Scientist: The target is a DUF5753 domain-containing protein from Actinomadura, possibly just one domain of it: MSAATKTATAKTCPAWCAGDHADSADYRHHQGRGITPTFGLYASISWSEPLTATARAMDAGPKVFFKVGDGSLSLTAQQATDLAEVMEELERDDAAGLLRDMVARIERAS

The starting nanobody, numbered sequentially rather than by an antibody scheme, is: QVQLVESGGGLVQVGGSLRLSCVVSGSTFSFNPVGWYRQAPGKRREMVADIFYDGDTYYAGSVKGRFTISRDNAKKTSYLQMNNVKPEDTGVYYCRLLIYGGYWGQGTQVTVSS

Folding the sequences together gives this model.
Amino acid sequence: MSAATKTATAKTCPAWCAGDHADSADYRHHQGRGITPTFGLYASISWSEPLTATARAMDAGPKVFFKVGDGSLSLTAQQATDLAEVMEELERDDAAGLLRDMVARIERAS
Amino acid sequence: QVQLVESGGGLVQVGGSLRLSCVVSGSTFSFNPVGWYRQAPGKRREMVADIFYDGDTYYAGSVKGRFTISRDNAKKTSYLQMNNVKPEDTGVYYCRLLIYGGYWGQGTQVTVSS
Repeated sequence: MSAATKTATAKTCPAWCAGDHADSADYRHHQGRGITPTFGLYASISWSEPLTATARAMDAGPKVFFKVGDGSLSLTAQQATDLAEVMEELERDDAAGLLRDMVARIERAS
Repeated sequence: QVQLVESGGGLVQVGGSLRLSCVVSGSTFSFNPVGWYRQAPGKRREMVADIFYDGDTYYAGSVKGRFTISRDNAKKTSYLQMNNVKPEDTGVYYCRLLIYGGYWGQGTQVTVSS
């Protein structure tokens, strides 16, 4: 079988993945398109898919990269959910909605 | 205080079409993904479709290719276009905003007759 092309990688990607990968021996790196609902907010999803048993032992799953102003966080799906609840309590529906959007995309792809 | 009102349900013949609406008040609609769910008598409520902030969509396998979800942020409304309906599409249809947990209105009944 010939080596996989960029088109072939789309067949194994999570639905949120943009399709371009940077692979190493141990990982396939998936990156989703960033979402900016308003100035000062940004989120995207990434996942270093493990390709070896050693890498699988270290896998924390997809992460939400979340920026607010100049600050940024790399969050698990659970951490993003928890933060969305805080943002709801603070009535920051824009930030909460963005975080809930990212988590829902992760959940639908799993 | 968030309110979601589903409408547009009714009786439809197998193979027919129906459009459901979900009007949202009391919240920031534009930043929130919208989901449509359905529940047939004696069955669990099941996910039907999602629409995300940027217009990306997800569909349950049983409705993919037949249903289309959309949103109009200016009207704070989501639509579910149901085409080529089947008897198994019969049920109460609900919309949900993912923010603030799952608000479930009274829903709108869809009945597919043969």

Colleague: The structures are predicted, and every verdict on binding is computed from them rather than measured.

Scientist: What does Y53L do in the binder's CDR2?

Colleague: Y53 lies against target I35 and P37 and hydrogen-bonds to the P37 backbone, while its own backbone bonds to target D101. The variant outperforms the start by a wide margin in silico and becomes the best design so far. Leucine gives up I35 and P37 but keeps the backbone bond to D101 and packs against that residue. Binder F31 also replaces T28 against target D93. A smaller hydrophobic side chain may let the loops settle better.

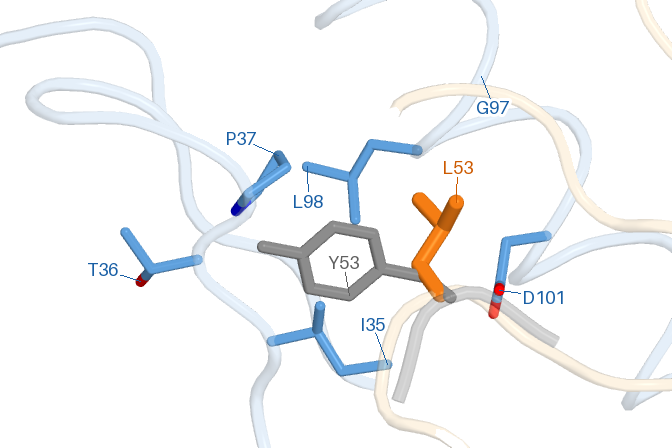
Y53L, with the old side chain gray, the new one orange, and target residues including I35, P37 and D101 blue. Dashes in these pictures mark polar contacts in a single prediction; the text goes by what most predictions agree on, which may be fewer bonds.

Scientist: With L53 in place, what about F31N in CDR1?

Colleague: F31 touches target P37, D93 and D94. The variant comes out about level in silico, so phenylalanine stays. Asparagine loses P37 but still meets both aspartates, suggesting that the ring is dispensable.

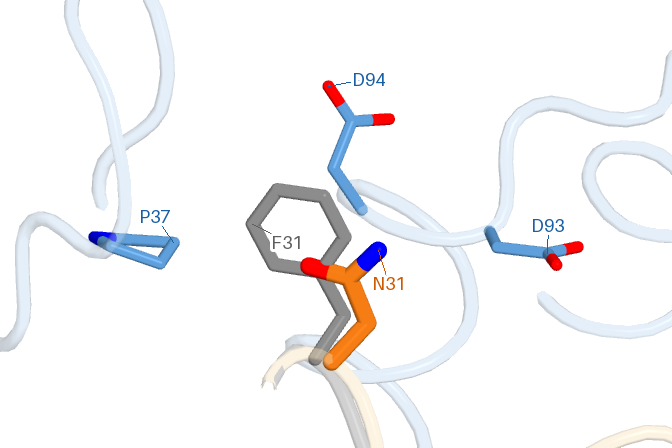
F31N beside target P37, D93 and D94.

Scientist: And Y100D in CDR3?

Colleague: Y100 rests against target E88 and D93, hydrogen-bonding to D93 and, through its backbone, to E88. In silico, this substitution underperforms badly and is dropped. Only the backbone bond survives. The likely costs are lost packing and a negative charge beside acidic target residues.

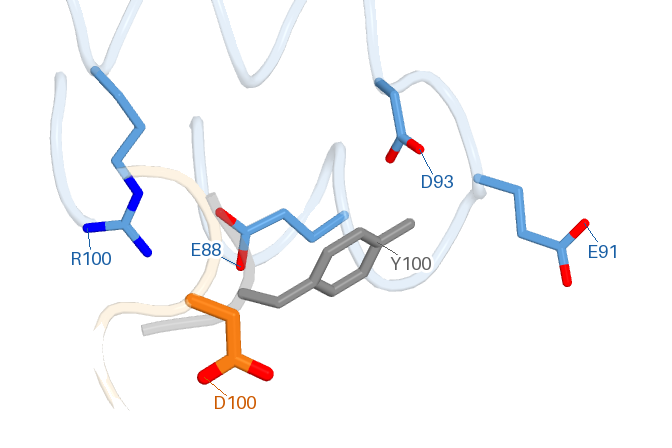
Y100D with target E88, E91, D93 and R100.

Scientist: What happens with L98G in the same binder loop?

Colleague: Binder L98 only grazes target R100 and A104. The variant greatly underperforms in silico, so leucine stays. Glycine just brushes R100, and its neighbors rearrange: binder I99 leaves target E88 and D93 for A104. Glycine's flexibility may unsettle a loop that a larger residue supports.

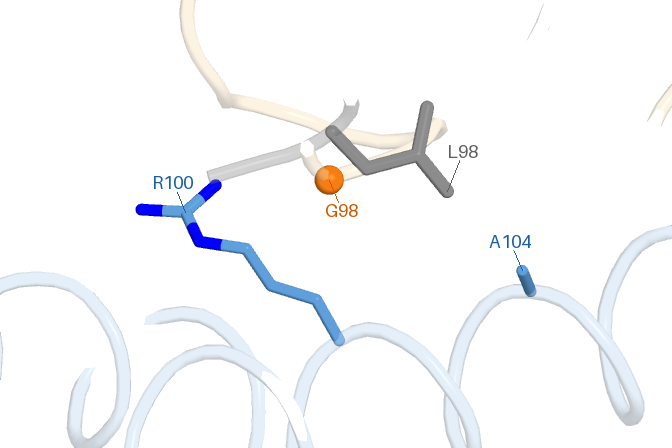
Binder L98G near target R100 and A104.

Scientist: How does P33N in CDR1 fare?

Colleague: P33 sits against target G97 and D101. The computed result is essentially unchanged, and proline is retained. Asparagine only skims target D101 and A104, while binder L98 gains contact with target R100. Proline's packing seems either minor or compensated.

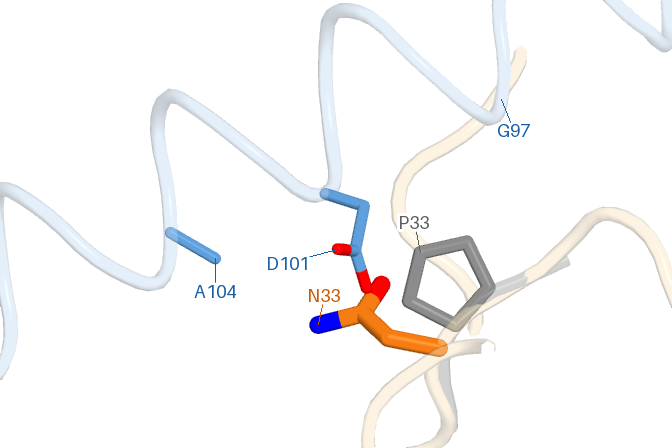
P33N alongside target G97, D101 and A104.

Scientist: What about F52I in CDR2?

Colleague: F52 lies across target D101, A104 and R105. Isoleucine underperforms severely in silico and is discarded. The prediction yields no reliable placement, so its contacts are unknown. Perhaps a branched aliphatic group cannot cover this helix as a flat ring does.

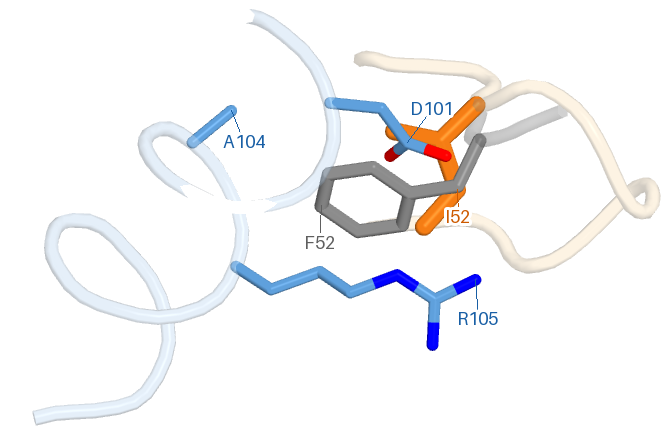
F52I with target D101, A104 and R105.

Scientist: And F52V?

Colleague: This replaces the same ring over target D101, A104 and R105. It too underperforms heavily in silico, so F52 remains. Again the binder cannot be placed with confidence, suggesting that hydrophobicity alone is insufficient here.

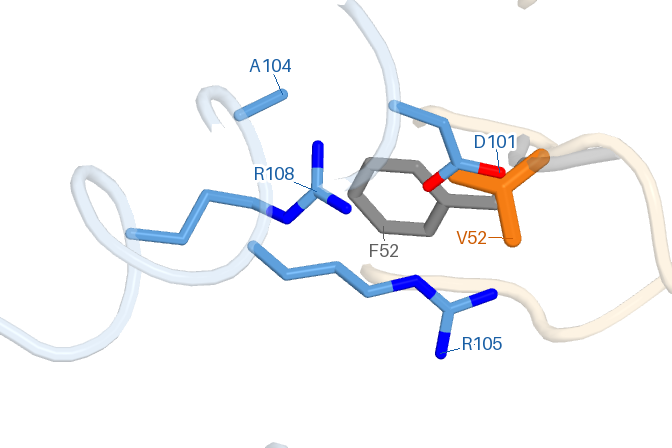
F52V with target D101, A104, R105 and R108.

Scientist: What does F31P do in CDR1?

Colleague: It removes the ring touching target P37, D93 and D94. The variant underperforms in silico and is set aside. Proline makes no lasting contact with the target. Since asparagine is tolerated, reaching the aspartates may be what counts, though proline could also distort the loop.

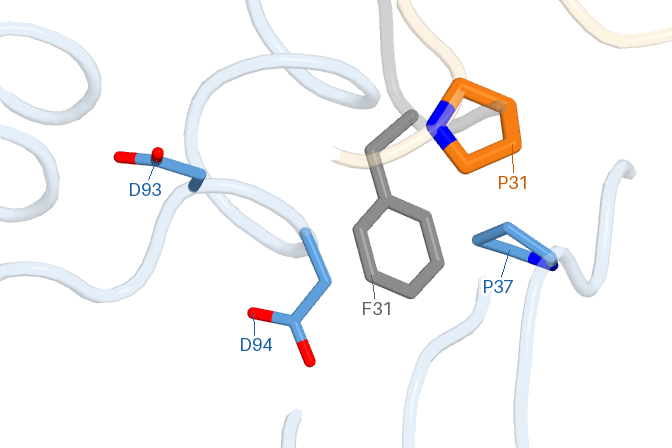
F31P near target P37, D93 and D94.

Scientist: How about G101S in CDR3?

Colleague: Binder G101 has only glancing contact with target E88 and R100. Serine roughly ties with it in silico and is not adopted. It just brushes R100, so this position probably contributes little directly.

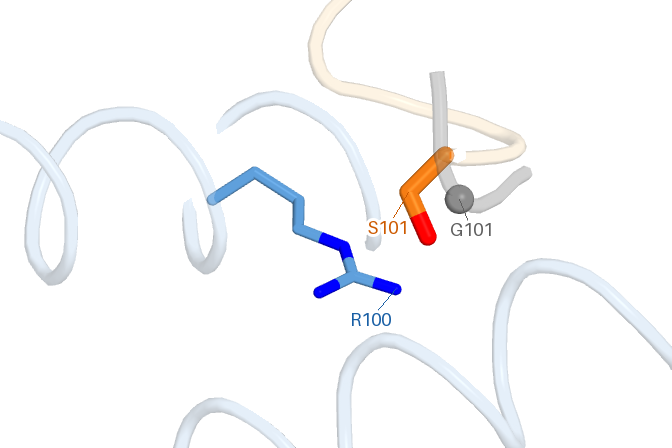
Binder G101S beside target R100.

Scientist: What comes of L98Y in the binder?

Colleague: That leucine is scarcely in touch with target R100 and A104. Tyrosine outperforms it in silico, making Y53L/L98Y the best design so far. Y98 packs against A104 and hydrogen-bonds to target R108. Elsewhere, binder Y58 gains target A15, and binder F31 loses target P37. The longer side chain probably bridges a gap, with a hydroxyl suited to arginine's polar tip.

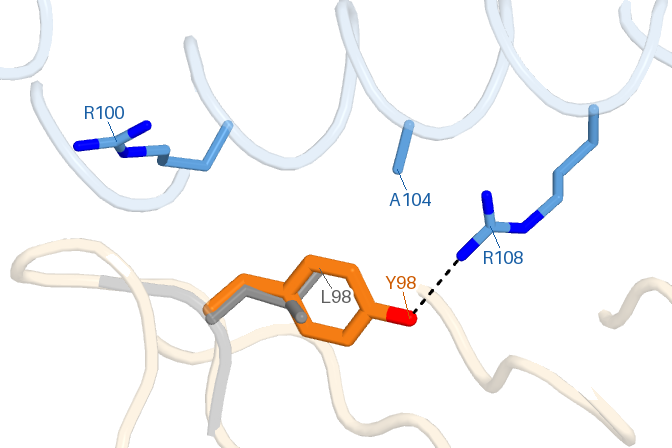
Binder L98Y with target R100, A104 and R108.

Scientist: On that background, what does D56G do in CDR2?

Colleague: D56 forms a salt bridge with target R105. The substitution underperforms in silico, so aspartate stays. Glycine holds no stable contact with the target, and the missing charge pair is the likely cost.

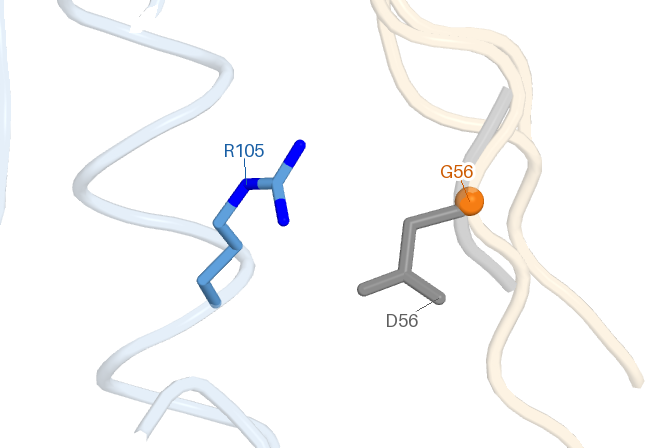
D56G beside target R105.

Scientist: And L53N in that loop?

Colleague: L53 packs against target D101 and bonds to it through the backbone. In silico, asparagine underperforms by a large margin and is rejected. It keeps those contacts and adds a hydrogen bond to D101, but binder F31 loses target D93 and binder Y98 loses target A104. The added bond may not repay the cost of taking a polar amide out of water.

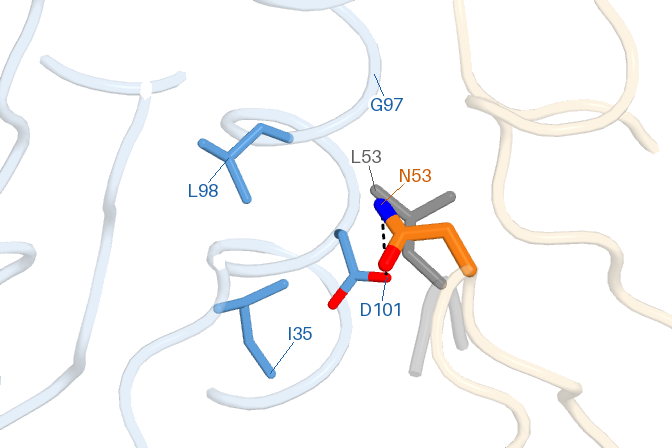
L53N among target I35, G97, L98 and D101.

Scientist: What about Y58P, farther along CDR2?

Colleague: Y58 contacts target A15 and R108 and hydrogen-bonds to the R108 backbone. Proline underperforms in silico, leaving tyrosine in place. None of those contacts persists, presumably because proline lacks both the reach and the hydroxyl.

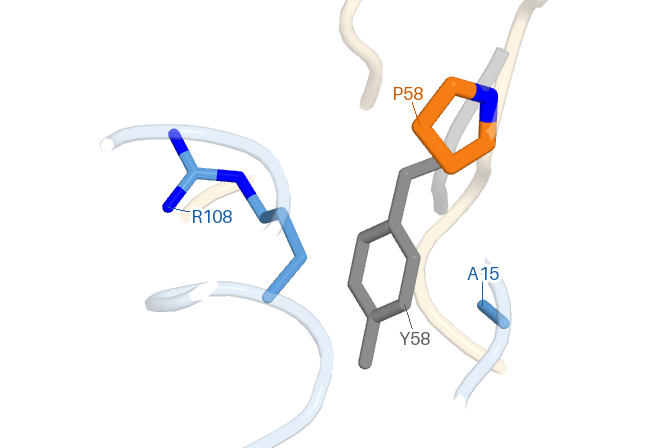
Y58P with target A15 and R108.

Scientist: How does the binder respond to Y98D?

Colleague: Y98 rests on target A104 and bonds to R108. This variant sharply underperforms in silico and is not kept. Aspartate trades both for packing against target R100, while binder F31, P33 and Y58 each lose some contact. Reach and bulk appear to matter more here than a negative charge near arginines.

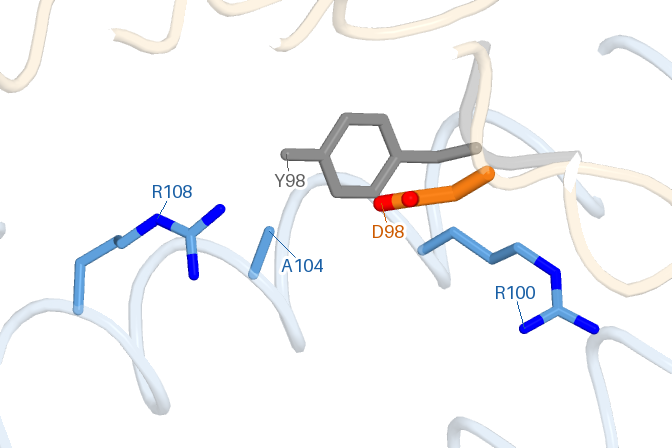
Binder Y98D near target R100, A104 and R108.

Scientist: What if L53Y restores the original CDR2 residue?

Colleague: L53 has its packing and backbone bond with target D101. The reversion strongly underperforms in silico, so leucine stays. Tyrosine recovers target I35 and P37 but gives up the D101 packing. Binder F31 shifts from target T38 and D93 to P37, and binder P33 loses target G97. The bulky ring plausibly holds CDR1 away from the helix.

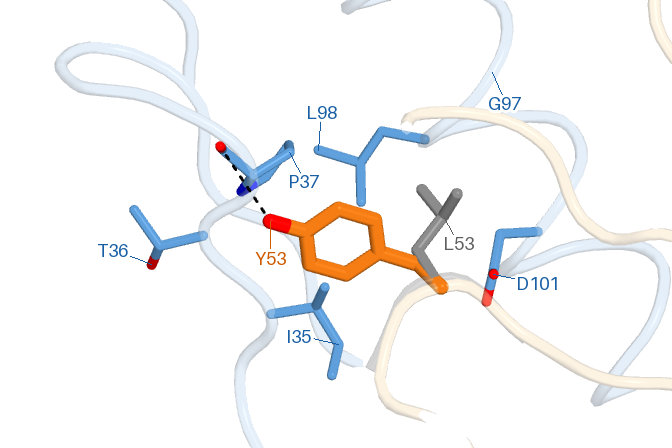
L53Y among target residues including I35, P37, G97 and D101.

Scientist: What does Y100H do in CDR3?

Colleague: Y100 packs and hydrogen-bonds with target E88 and D93. Histidine performs about equally in silico, so tyrosine is retained. It keeps the packing and backbone bond with E88 while losing D93. Set beside the aspartate result, this suggests that a ring against E88, free of negative charge, matters more than the D93 bond.

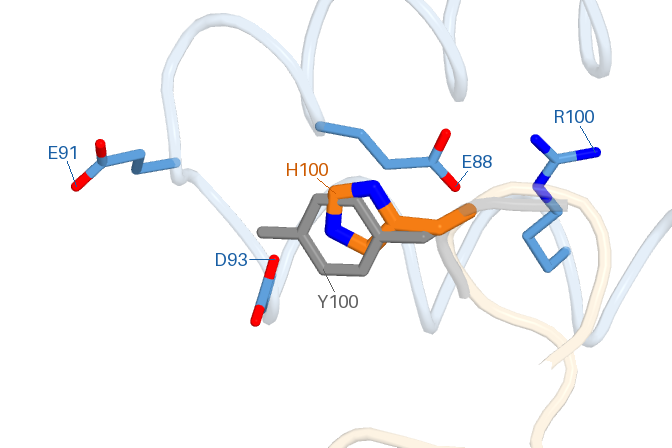
Y100H with target E88, E91, D93 and R100.

Scientist: And F52W in CDR2?

Colleague: F52 still covers target D101, A104 and R105. Tryptophan underperforms in silico and is dropped, though it costs less than isoleucine or valine. It keeps those contacts and reaches target R108, while binder F31 moves from target T38 to P37. The contacts alone don't explain the decline, but the larger ring may fit less comfortably.

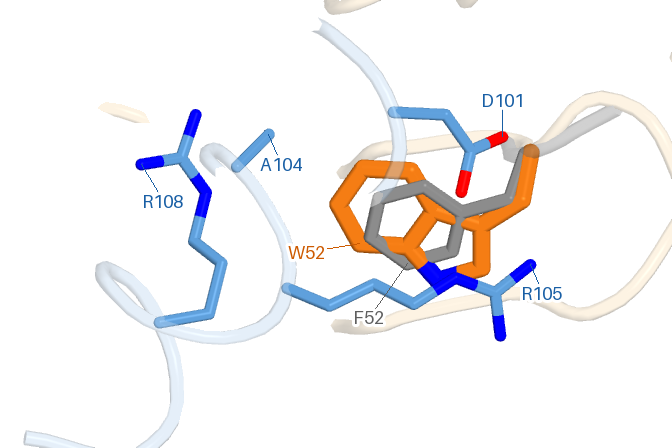
F52W beside target D101, A104, R105 and R108.

Scientist: Which design is best overall?

Colleague: Y53L/L98Y, which far outperforms the start in silico and has a confidently predicted interface: QVQLVESGGGLVQVGGSLRLSCVVSGSTFSFNPVGWYRQAPGKRREMVADIFLDGDTYYAGSVKGRFTISRDNAKKTSYLQMNNVKPEDTGVYYCRLYIYGGYWGQGTQVTVSS

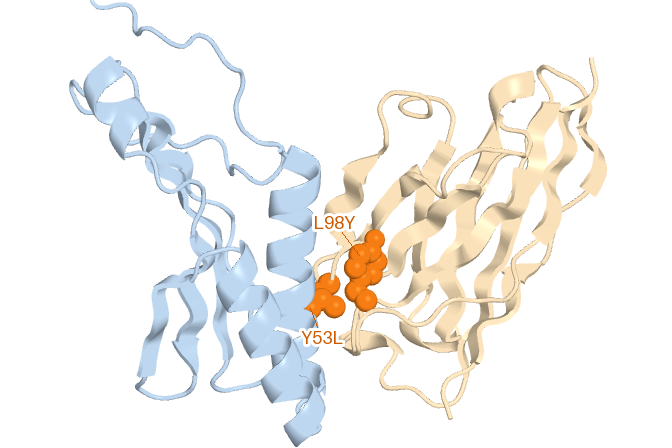
The whole final complex, with the target pale blue, the binder pale orange, and the Y53L/L98Y side chains as orange spheres.

Scientist: So what does this target want from a binder?

Colleague: The predictions favor a close fit along the target helix bearing D101, A104, R105 and R108. On the binder, that means phenylalanine at 52, a compact hydrophobic leucine at 53, an acid at 56 to pair with target R105, and tyrosines at 58 and 98 to reach target R108. Binder D50 and D54 also form modelled salt bridges with those arginines, though no variant tests them.

At the target's acidic patch of E88, D93 and D94, the predictions favor tyrosine or histidine at binder position 100 and accept phenylalanine or asparagine at 31. Binder positions 33 and 101 tolerate the small polar residues tried.

They disfavor binders with aspartate at 98 or 100, glycine at 56 or 98, proline at 31 or 58, branched aliphatic or oversized residues at 52, and tyrosine or asparagine at 53, even where these offer an extra hydrogen bond.